A binder for this site on the DUF721 domain-containing protein from Brachymonas faces mixed chemistry: greasy helical side chains lie beside a strand with exposed backbone groups, and charged residues border both. All structures and binding outcomes here are computed from modelled interfaces rather than measured.

Target sequence: MQRRHQAIRLEQAAQEAPVLGTLMQRLRHAQDCGRCITPLIPPMLRAHITFGVVEDGEWCLIVSGNAVAAKARQLLPIWLKQLKTQGFEVQHIRLRMKGSLQT

Starting minibinder, 81 residues: SDAAEAAYRQILMPIKALLEMMASADPEKREKYEELLKELEAGDDPEPILERGMEIADPEYAKQFRLIYDILQRHRRALAQ

Predicted complex (target, then binder):
């Protein structure tokens, strides 16, 4: 009988379930933030923006190229206002350049 | 065992969710993430899928792939015993 091995494996899965649940909630939140502001993003710009995750009220957006960064930076106040109006817990949006974080 | 298999399958749900979110979040890499999703849904080994996800993703997302990868490694070792 191998009840000891089954108990250990079940205990490990149970201990990790809250971690996975938290990850799933974080992913949904980031996805919802993306849906919230997508209508406000010029279509030509959208293809060059990657939505990151929200951590500690900061949402990271990854942009390709200085021109995209400059345009996105001009729009950040509008995007942040929309997020706050819709009740999302985002205090700041941070832009990072693609490639500056090593791919 | 059925419990170990159920736990293993429950890890696949977060992998699928992360890949789906990345395909939506990153238009430039959408096709790469969708390919990984098809491999996962076909029953392919999730470890190489997660490794490729970590290489594809920007660093802030790569740590999410790493988290799941580490959990999967612990479960895989348990299943191999």
């Amino acid at each position: 009988m191998q009840r000891r091995h089954q108990a250990i494996r079940l205990e490990q899965a149970a201990q990790e379930a809250p971690v996975l649940g938290t990850l799933m909630q974080r992913l949904r939140h980031a996805q919802d933030c993306g849906r919230c502001i997508t209508p406000l993003i010029p279509p030509m710009l959208r293809a060059h923006i990657t939505f990151g995750v929200v951590e500690d009220g900061e949402w990271c957006l990854i942009v390709s190229g200085n021109a995209v960064a400059a345009k996105a930076r001009q729009l950040l106040p509008i995007w942040l206002k929309q997020l706050k109006t819709q009740g999302f817990e985002v205090q700041h949006i941070r832009l990072r350049m693609k490639g500056s974080l090593q791919t | 065992s059925d419990a170990a298999e159920a736990a293993y399958r429950q890890i696949l749900m977060p992998i699928k969710a992360l890949l789906e979110m990345m395909a939506s979040a990153d238009p430039e890499k959408r096709e790469k993430y969708e390919e990984l999703l098809k491999e996962l849904e076909a029953g392919d080994d999730p470890e190489p899928i997660l490794e490729r996800g970590m290489e594809i993703a920007d660093p802030e997302y790569a740590k999410q792939f790493r988290l799941i990868y580490d959990i999967l490694q612990r479960h895989r070792r348990a299943l191999a015993q």

Each variant is made from the best design so far and compared with it.

## Glycine at 61

Glycine in place of binder Tyr61 removes a ring that covers target Phe51, Gly52 and Val53 and hydrogen-bonds to that strand's backbone. The variant is predicted to bind far less strongly than the start and is dropped. No reliable bound arrangement emerges, perhaps because glycine both leaves a gap and loosens the binder's fourth helix.

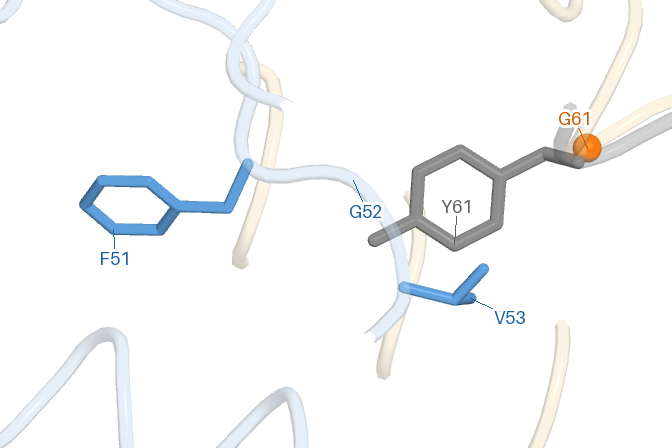
Glycine in place of Tyr61, overlaid on the earlier pose near target Phe51, Gly52 and Val53, with old side chains gray, new ones orange and target residues blue. These views use one predicted model apiece and draw its polar contacts as dashes; only those that persist from model to model count as bonds in the text.

## Histidine at 64

Histidine in place of binder Gln64 changes a residue lying against target Leu23. Predicted affinity improves, and the substitution is kept. Histidine meets the same leucine, possibly fitting it better with a flat ring, while binder Tyr61 stops resting against target Phe51.

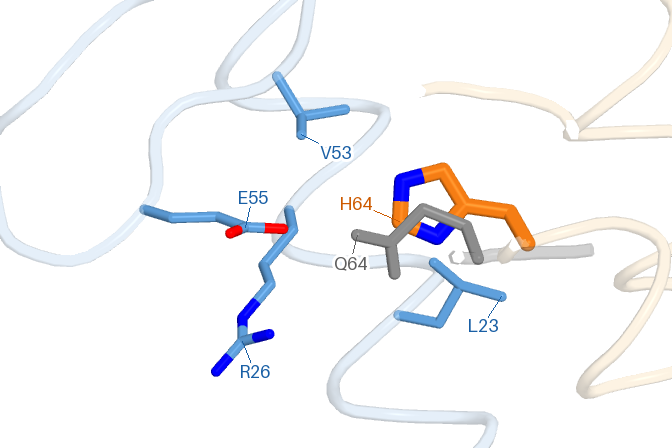
Histidine in place of Gln64, with target Leu23, Arg26, Val53 and Glu55.

## Phenylalanine at 21

Phenylalanine in place of Met21, in the binder's first helix, alters a contact with target Leu27. The binder is expected to bind tighter, and this becomes the best design so far. The ring retains Leu27 and also reaches target Ala30, Gln31, Gly52 and Val53, probably filling space between helix and strand.

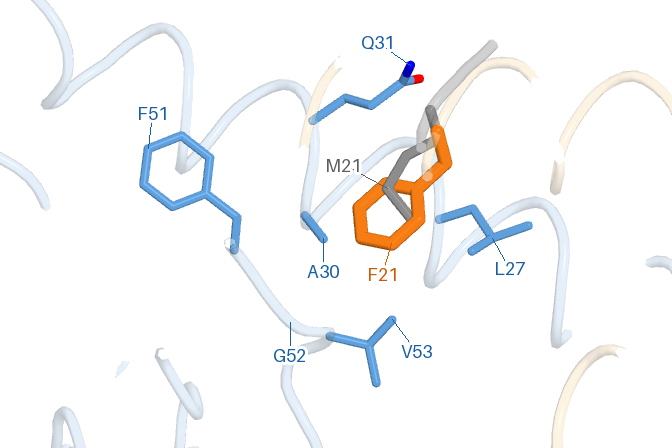
Phenylalanine in place of Met21, with target Leu27, Ala30, Gln31 and Phe51 to Val53.

## Serine at 71

Serine in place of binder Ile71 shrinks a side chain touching target Glu16 and Leu20. This appears inconsequential for predicted binding, and isoleucine stays. A new hydrogen bond to Glu16 may offset the lost nonpolar contact.

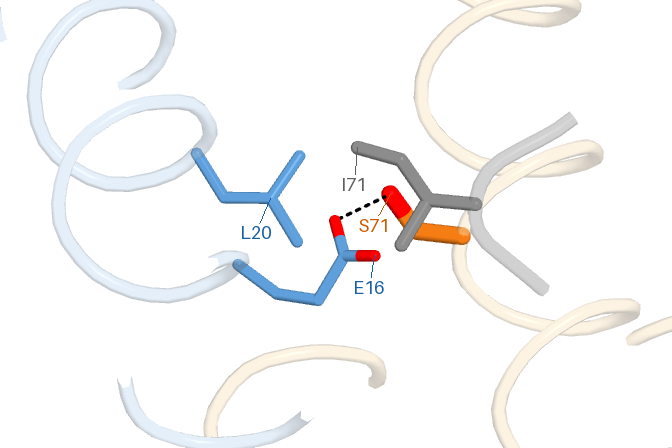
Serine in place of Ile71, with target Glu16 and Leu20.

## Glycine at 78

Glycine in place of binder Ala78 trims a residue that only grazes target Arg9. The variant is modelled to bind about as tightly and is not kept. Glycine makes no lasting contact, but there was apparently little to lose.

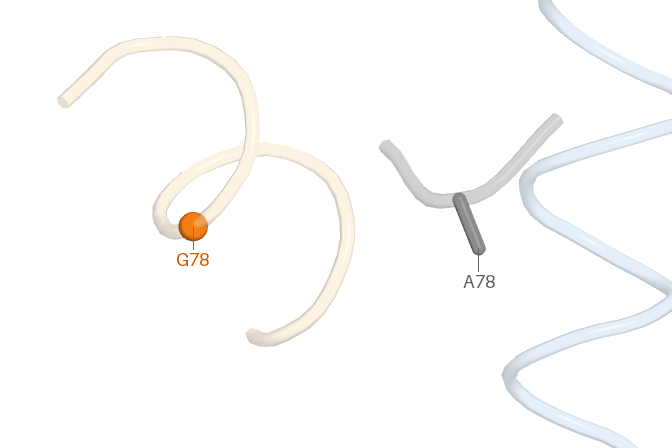
Glycine in place of Ala78, with the old binder overlaid on the new pose.

## Isoleucine at 25

Isoleucine in place of binder Ala25 enlarges a residue that sits against target Phe51 and shares a backbone-to-backbone hydrogen bond with it. The prediction is a large loss for binding, so alanine stays. The backbone bond shifts to target Thr50, and binder Ala17 and Ser24 lose their links to target Met24 and Arg46, respectively. The branched side chain probably prevents the first helix from seating closely.

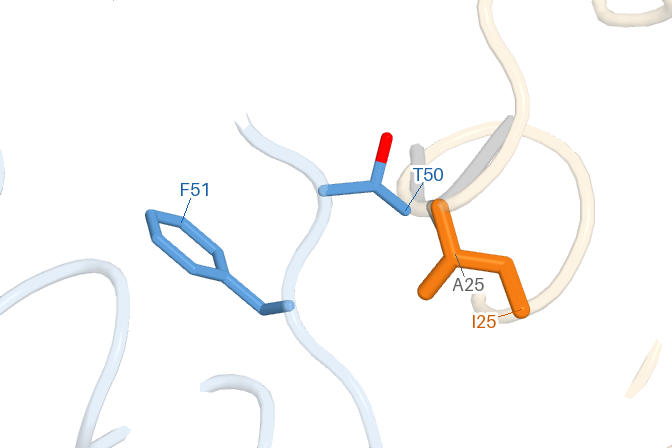
Isoleucine in place of Ala25 near target Thr50 and Phe51, with the old binder overlaid on the new pose.

## Glutamate at 59

Glutamate in place of binder Pro59 changes a contact with Gln102 in the target's tail. The variant is computed to bind about as strongly, and proline stays. Glutamate finds no stable partner, suggesting that the tail contact matters little.

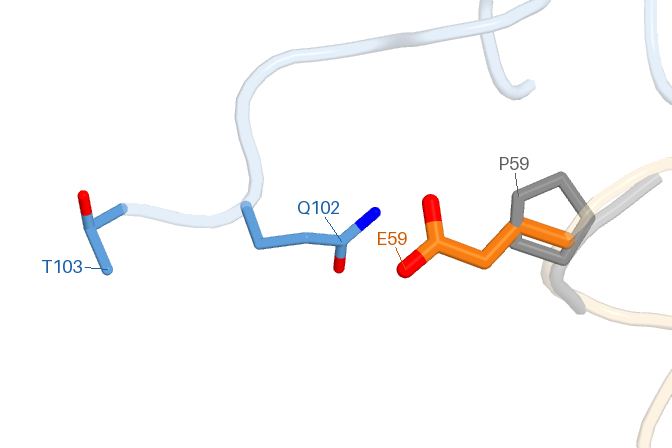
Glutamate in place of Pro59, with target Gln102 and Thr103.

## Glutamate at 26

Glutamate in place of binder Asp26 lengthens a loop residue that touches and hydrogen-bonds to target Thr50. Predicted affinity declines sharply, and aspartate stays. Glutamate merely brushes Thr50, binder Phe21 loses target Gly52 and Val53, and binder Ser24 loses its bond to target Arg46. With charge unchanged, the extra length is the likely cause.

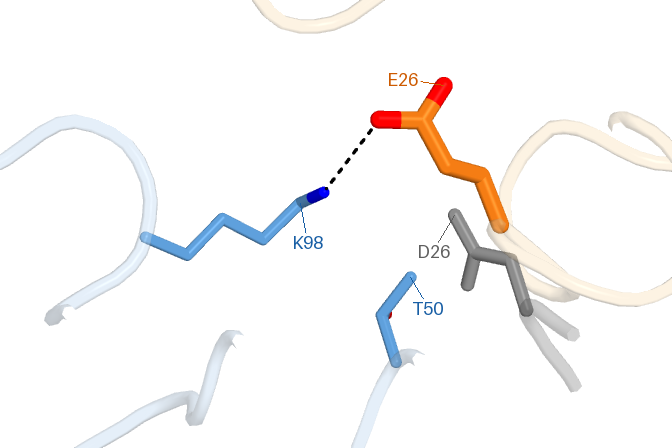
Glutamate in place of Asp26, with target Thr50 and Lys98.

## Arginine at 81

Arginine in place of Gln81 changes the binder's terminal residue, which hydrogen-bonds to target Arg9. The binder is expected to bind much as before, and glutamine stays. The bond disappears, plausibly at little cost because chain ends tend to be mobile.

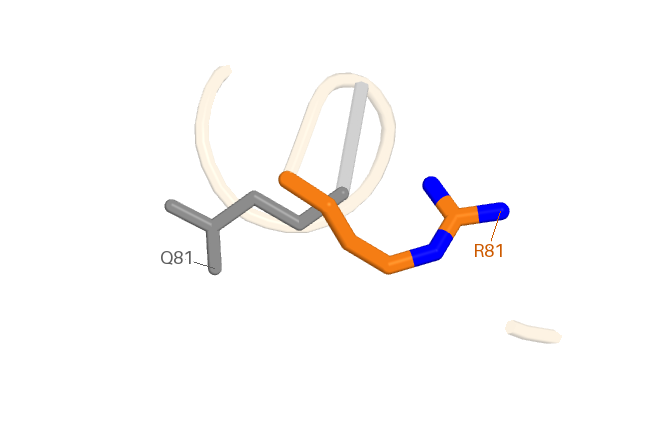
Arginine in place of Gln81, with the old binder overlaid on the new pose.

## Arginine at 24

Arginine in place of binder Ser24 alters a residue joined to target Arg46 by a backbone hydrogen bond. This appears highly detrimental to predicted binding and is dropped. The bond is gone, arginine only skims target Gln31, and binder Pro27 parts from Arg46. Bulk, or positive charge near Arg46, may displace this end of the helix.

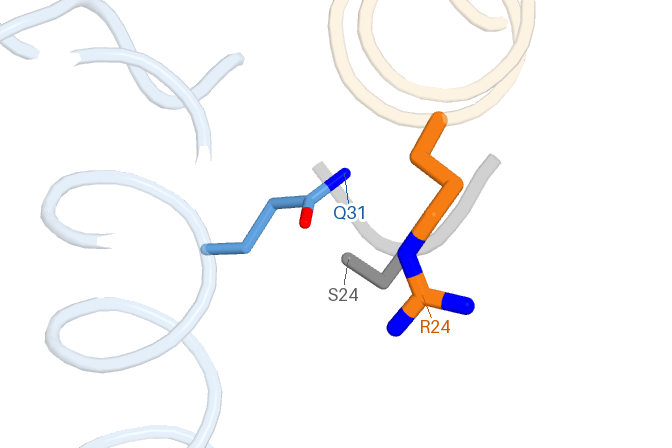
Arginine in place of Ser24, with target Gln31.

## Alanine at 14

Alanine in place of binder Pro14 changes a first-helix residue touching target Leu20 and Met24. The variant is predicted to bind more tightly and is carried forward. Alanine keeps only Met24, but binder Gln10 now meets target Ala17 and Leu20 and hydrogen-bonds to the backbone of that alanine. Removing proline may regularize the helix and bring its preceding turn within reach.

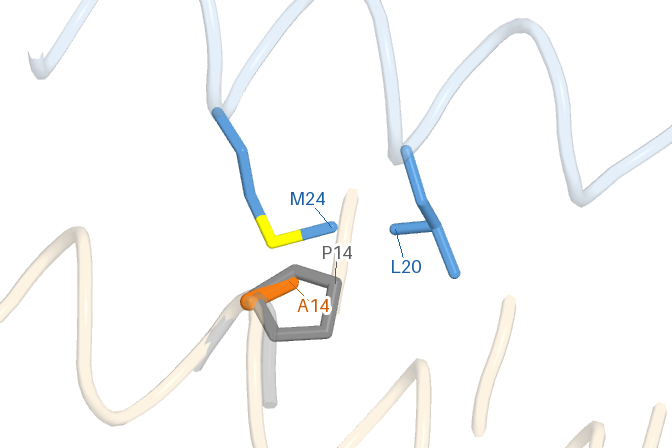
Alanine in place of Pro14, with target Leu20 and Met24.

## Valine at 79

Valine in place of binder Leu79 shortens a side chain resting against target Arg9. This is a non-event for computed binding, and leucine stays. Valine scarcely reaches Arg9, so that contact seems dispensable.

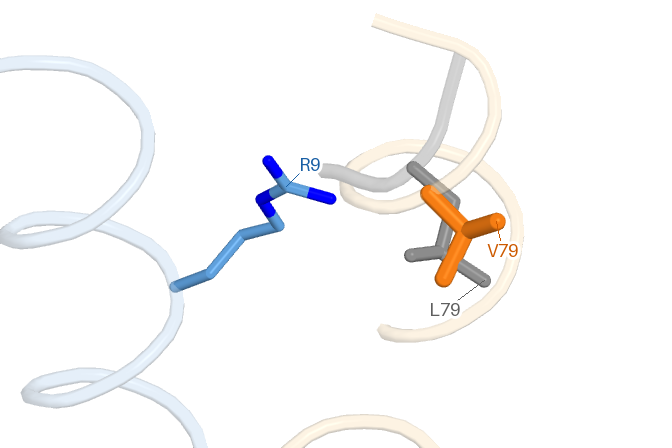
Valine in place of Leu79, with target Arg9.

## Methionine at 61

Methionine in place of binder Tyr61 removes a ring that now touches target Gly52 and Ile62 and hydrogen-bonds to the Gly52 backbone. The variant is predicted to bind more strongly and becomes the best design so far. Methionine touches Gly52 without the bond, while binder Phe21 trades target Val53 for Phe51, and binder Glu28 and Glu60 gain target His48 and Cys60, respectively. A flexible nonpolar chain may let its neighbours settle while occupying space that glycine would leave empty.

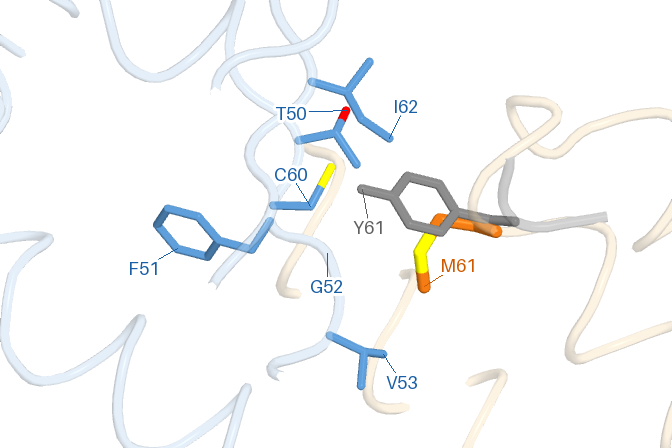
Methionine in place of Tyr61, with target Thr50 to Val53, Cys60 and Ile62.

## Leucine at 78

Leucine in place of binder Ala78 enlarges a residue now lying against target Arg9. Predicted affinity holds steady, and alanine stays. Leucine meets target Ile8 and Gln12 instead. As glycine is also neutral, size seems unimportant here.

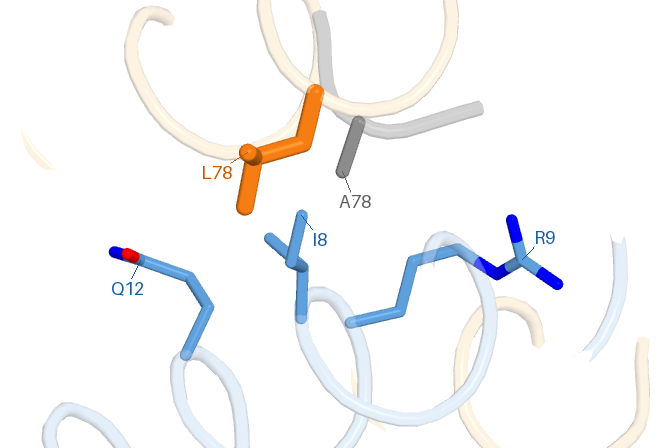
Leucine in place of Ala78, with target Ile8, Arg9 and Gln12.

## Methionine at 28

Methionine in place of binder Glu28 removes a hydrogen bond to target His48 and a salt bridge to target Lys98. The binder is expected to bind as before, and glutamate stays. Methionine leans on target Ala47, perhaps compensating for polar links that water already weakens.

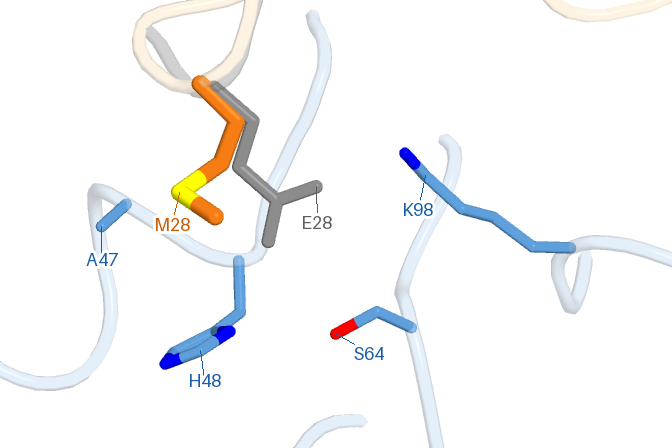
Methionine in place of Glu28, with target Ala47, His48, Ser64 and Lys98.

## Leucine at 71

Leucine in place of binder Ile71 reshapes the side chain beside target Glu16 and Leu20. This appears immaterial to modelled binding and is not kept. Both contacts persist, and together with the serine result this suggests a tolerant position.

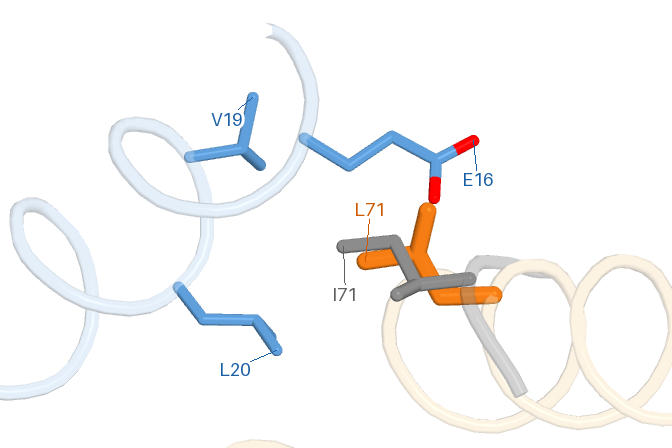
Leucine in place of Ile71, with target Glu16, Val19 and Leu20.

## Isoleucine at 61

Isoleucine in place of binder Met61 introduces branching at the contact with target Gly52. The variant is computed to bind about as tightly, and methionine stays. Isoleucine touches target Ile62 instead, so either nonpolar contact may serve.

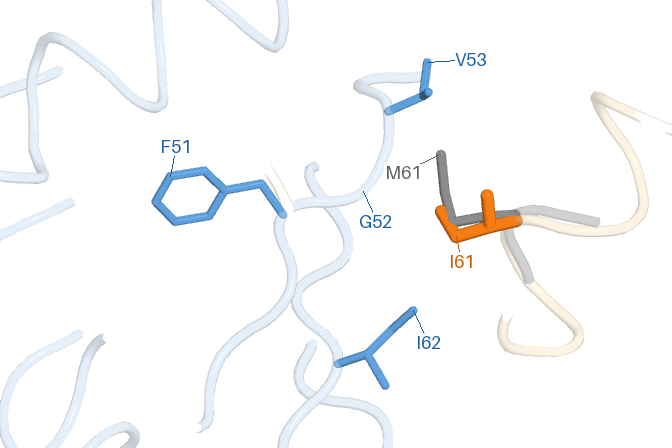
Isoleucine in place of Met61, with target Phe51, Gly52, Val53 and Ile62.

## Lysine at 34

Lysine in place of Glu34 reverses a charge in the binder's second helix, at a position without persistent target contact. The change is neutral for predicted binding and is not kept. Lysine also stays clear of the target. Elsewhere, binder Asp58 pairs with target Lys98 while binder Arg30 nears the like-charged target Arg46, effects that may cancel.

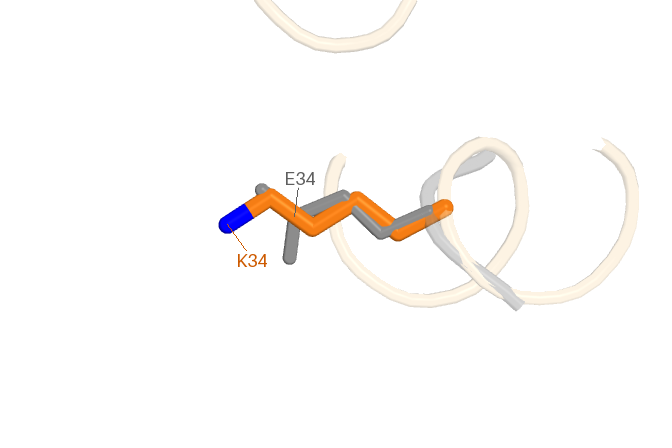
Lysine in place of Glu34, with no target residue near enough to draw.

## Arginine at 79

Arginine in place of binder Leu79 adds charge at a position now only grazing target Arg9. The variant is predicted to bind about as strongly, and leucine stays. Arginine holds no contact, which fits a peripheral role for this position.

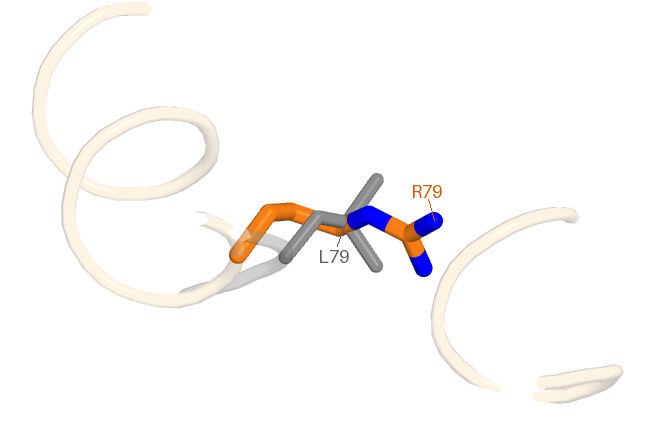
Arginine in place of Leu79, with no target residue near enough to draw.

## The resulting design

The best design overall carries alanine in place of Pro14, phenylalanine in place of Met21, methionine in place of Tyr61 and histidine in place of Gln64. It is predicted to bind far better than the start, and its interface is modelled with confidence.

Final sequence: SDAAEAAYRQILMAIKALLEFMASADPEKREKYEELLKELEAGDDPEPILERGMEIADPEMAKHFRLIYDILQRHRRALAQ

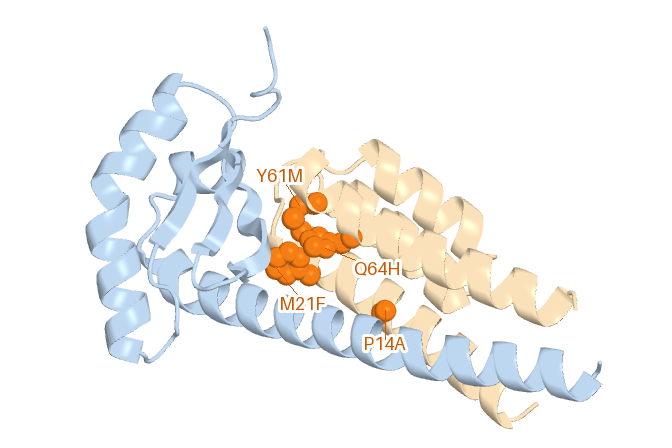
The final complex, with the target pale blue, the binder pale orange and side chains that differ from the start as orange spheres.

## What this target wants

The predictions favor a close fit where the binder's first helix ends. Small residues at binder positions 24 and 25 accompany backbone hydrogen bonds to target Arg46 and Phe51, and aspartate at binder position 26 appears to have the length to engage target Thr50.

They also favor an aromatic ring at binder position 21, spanning target Leu27 and Phe51, and helix-friendly alanine at 14, against target Met24. On the binder's fourth helix, they prefer methionine or isoleucine at 61, over the target's strands, and histidine at 64, against target Leu23 and Val53. Binder Leu18, Leu67 and Ile68 add nonpolar contacts, though no variant tests them. Binder positions 28, 34, 59, 71, 78, 79 and 81 tolerate the substitutions tried without predicted gain.

The changes to avoid, by these predictions, are glycine at binder position 61 and larger side chains at 24 to 26, where even the single extra methylene of glutamate at 26 is costly.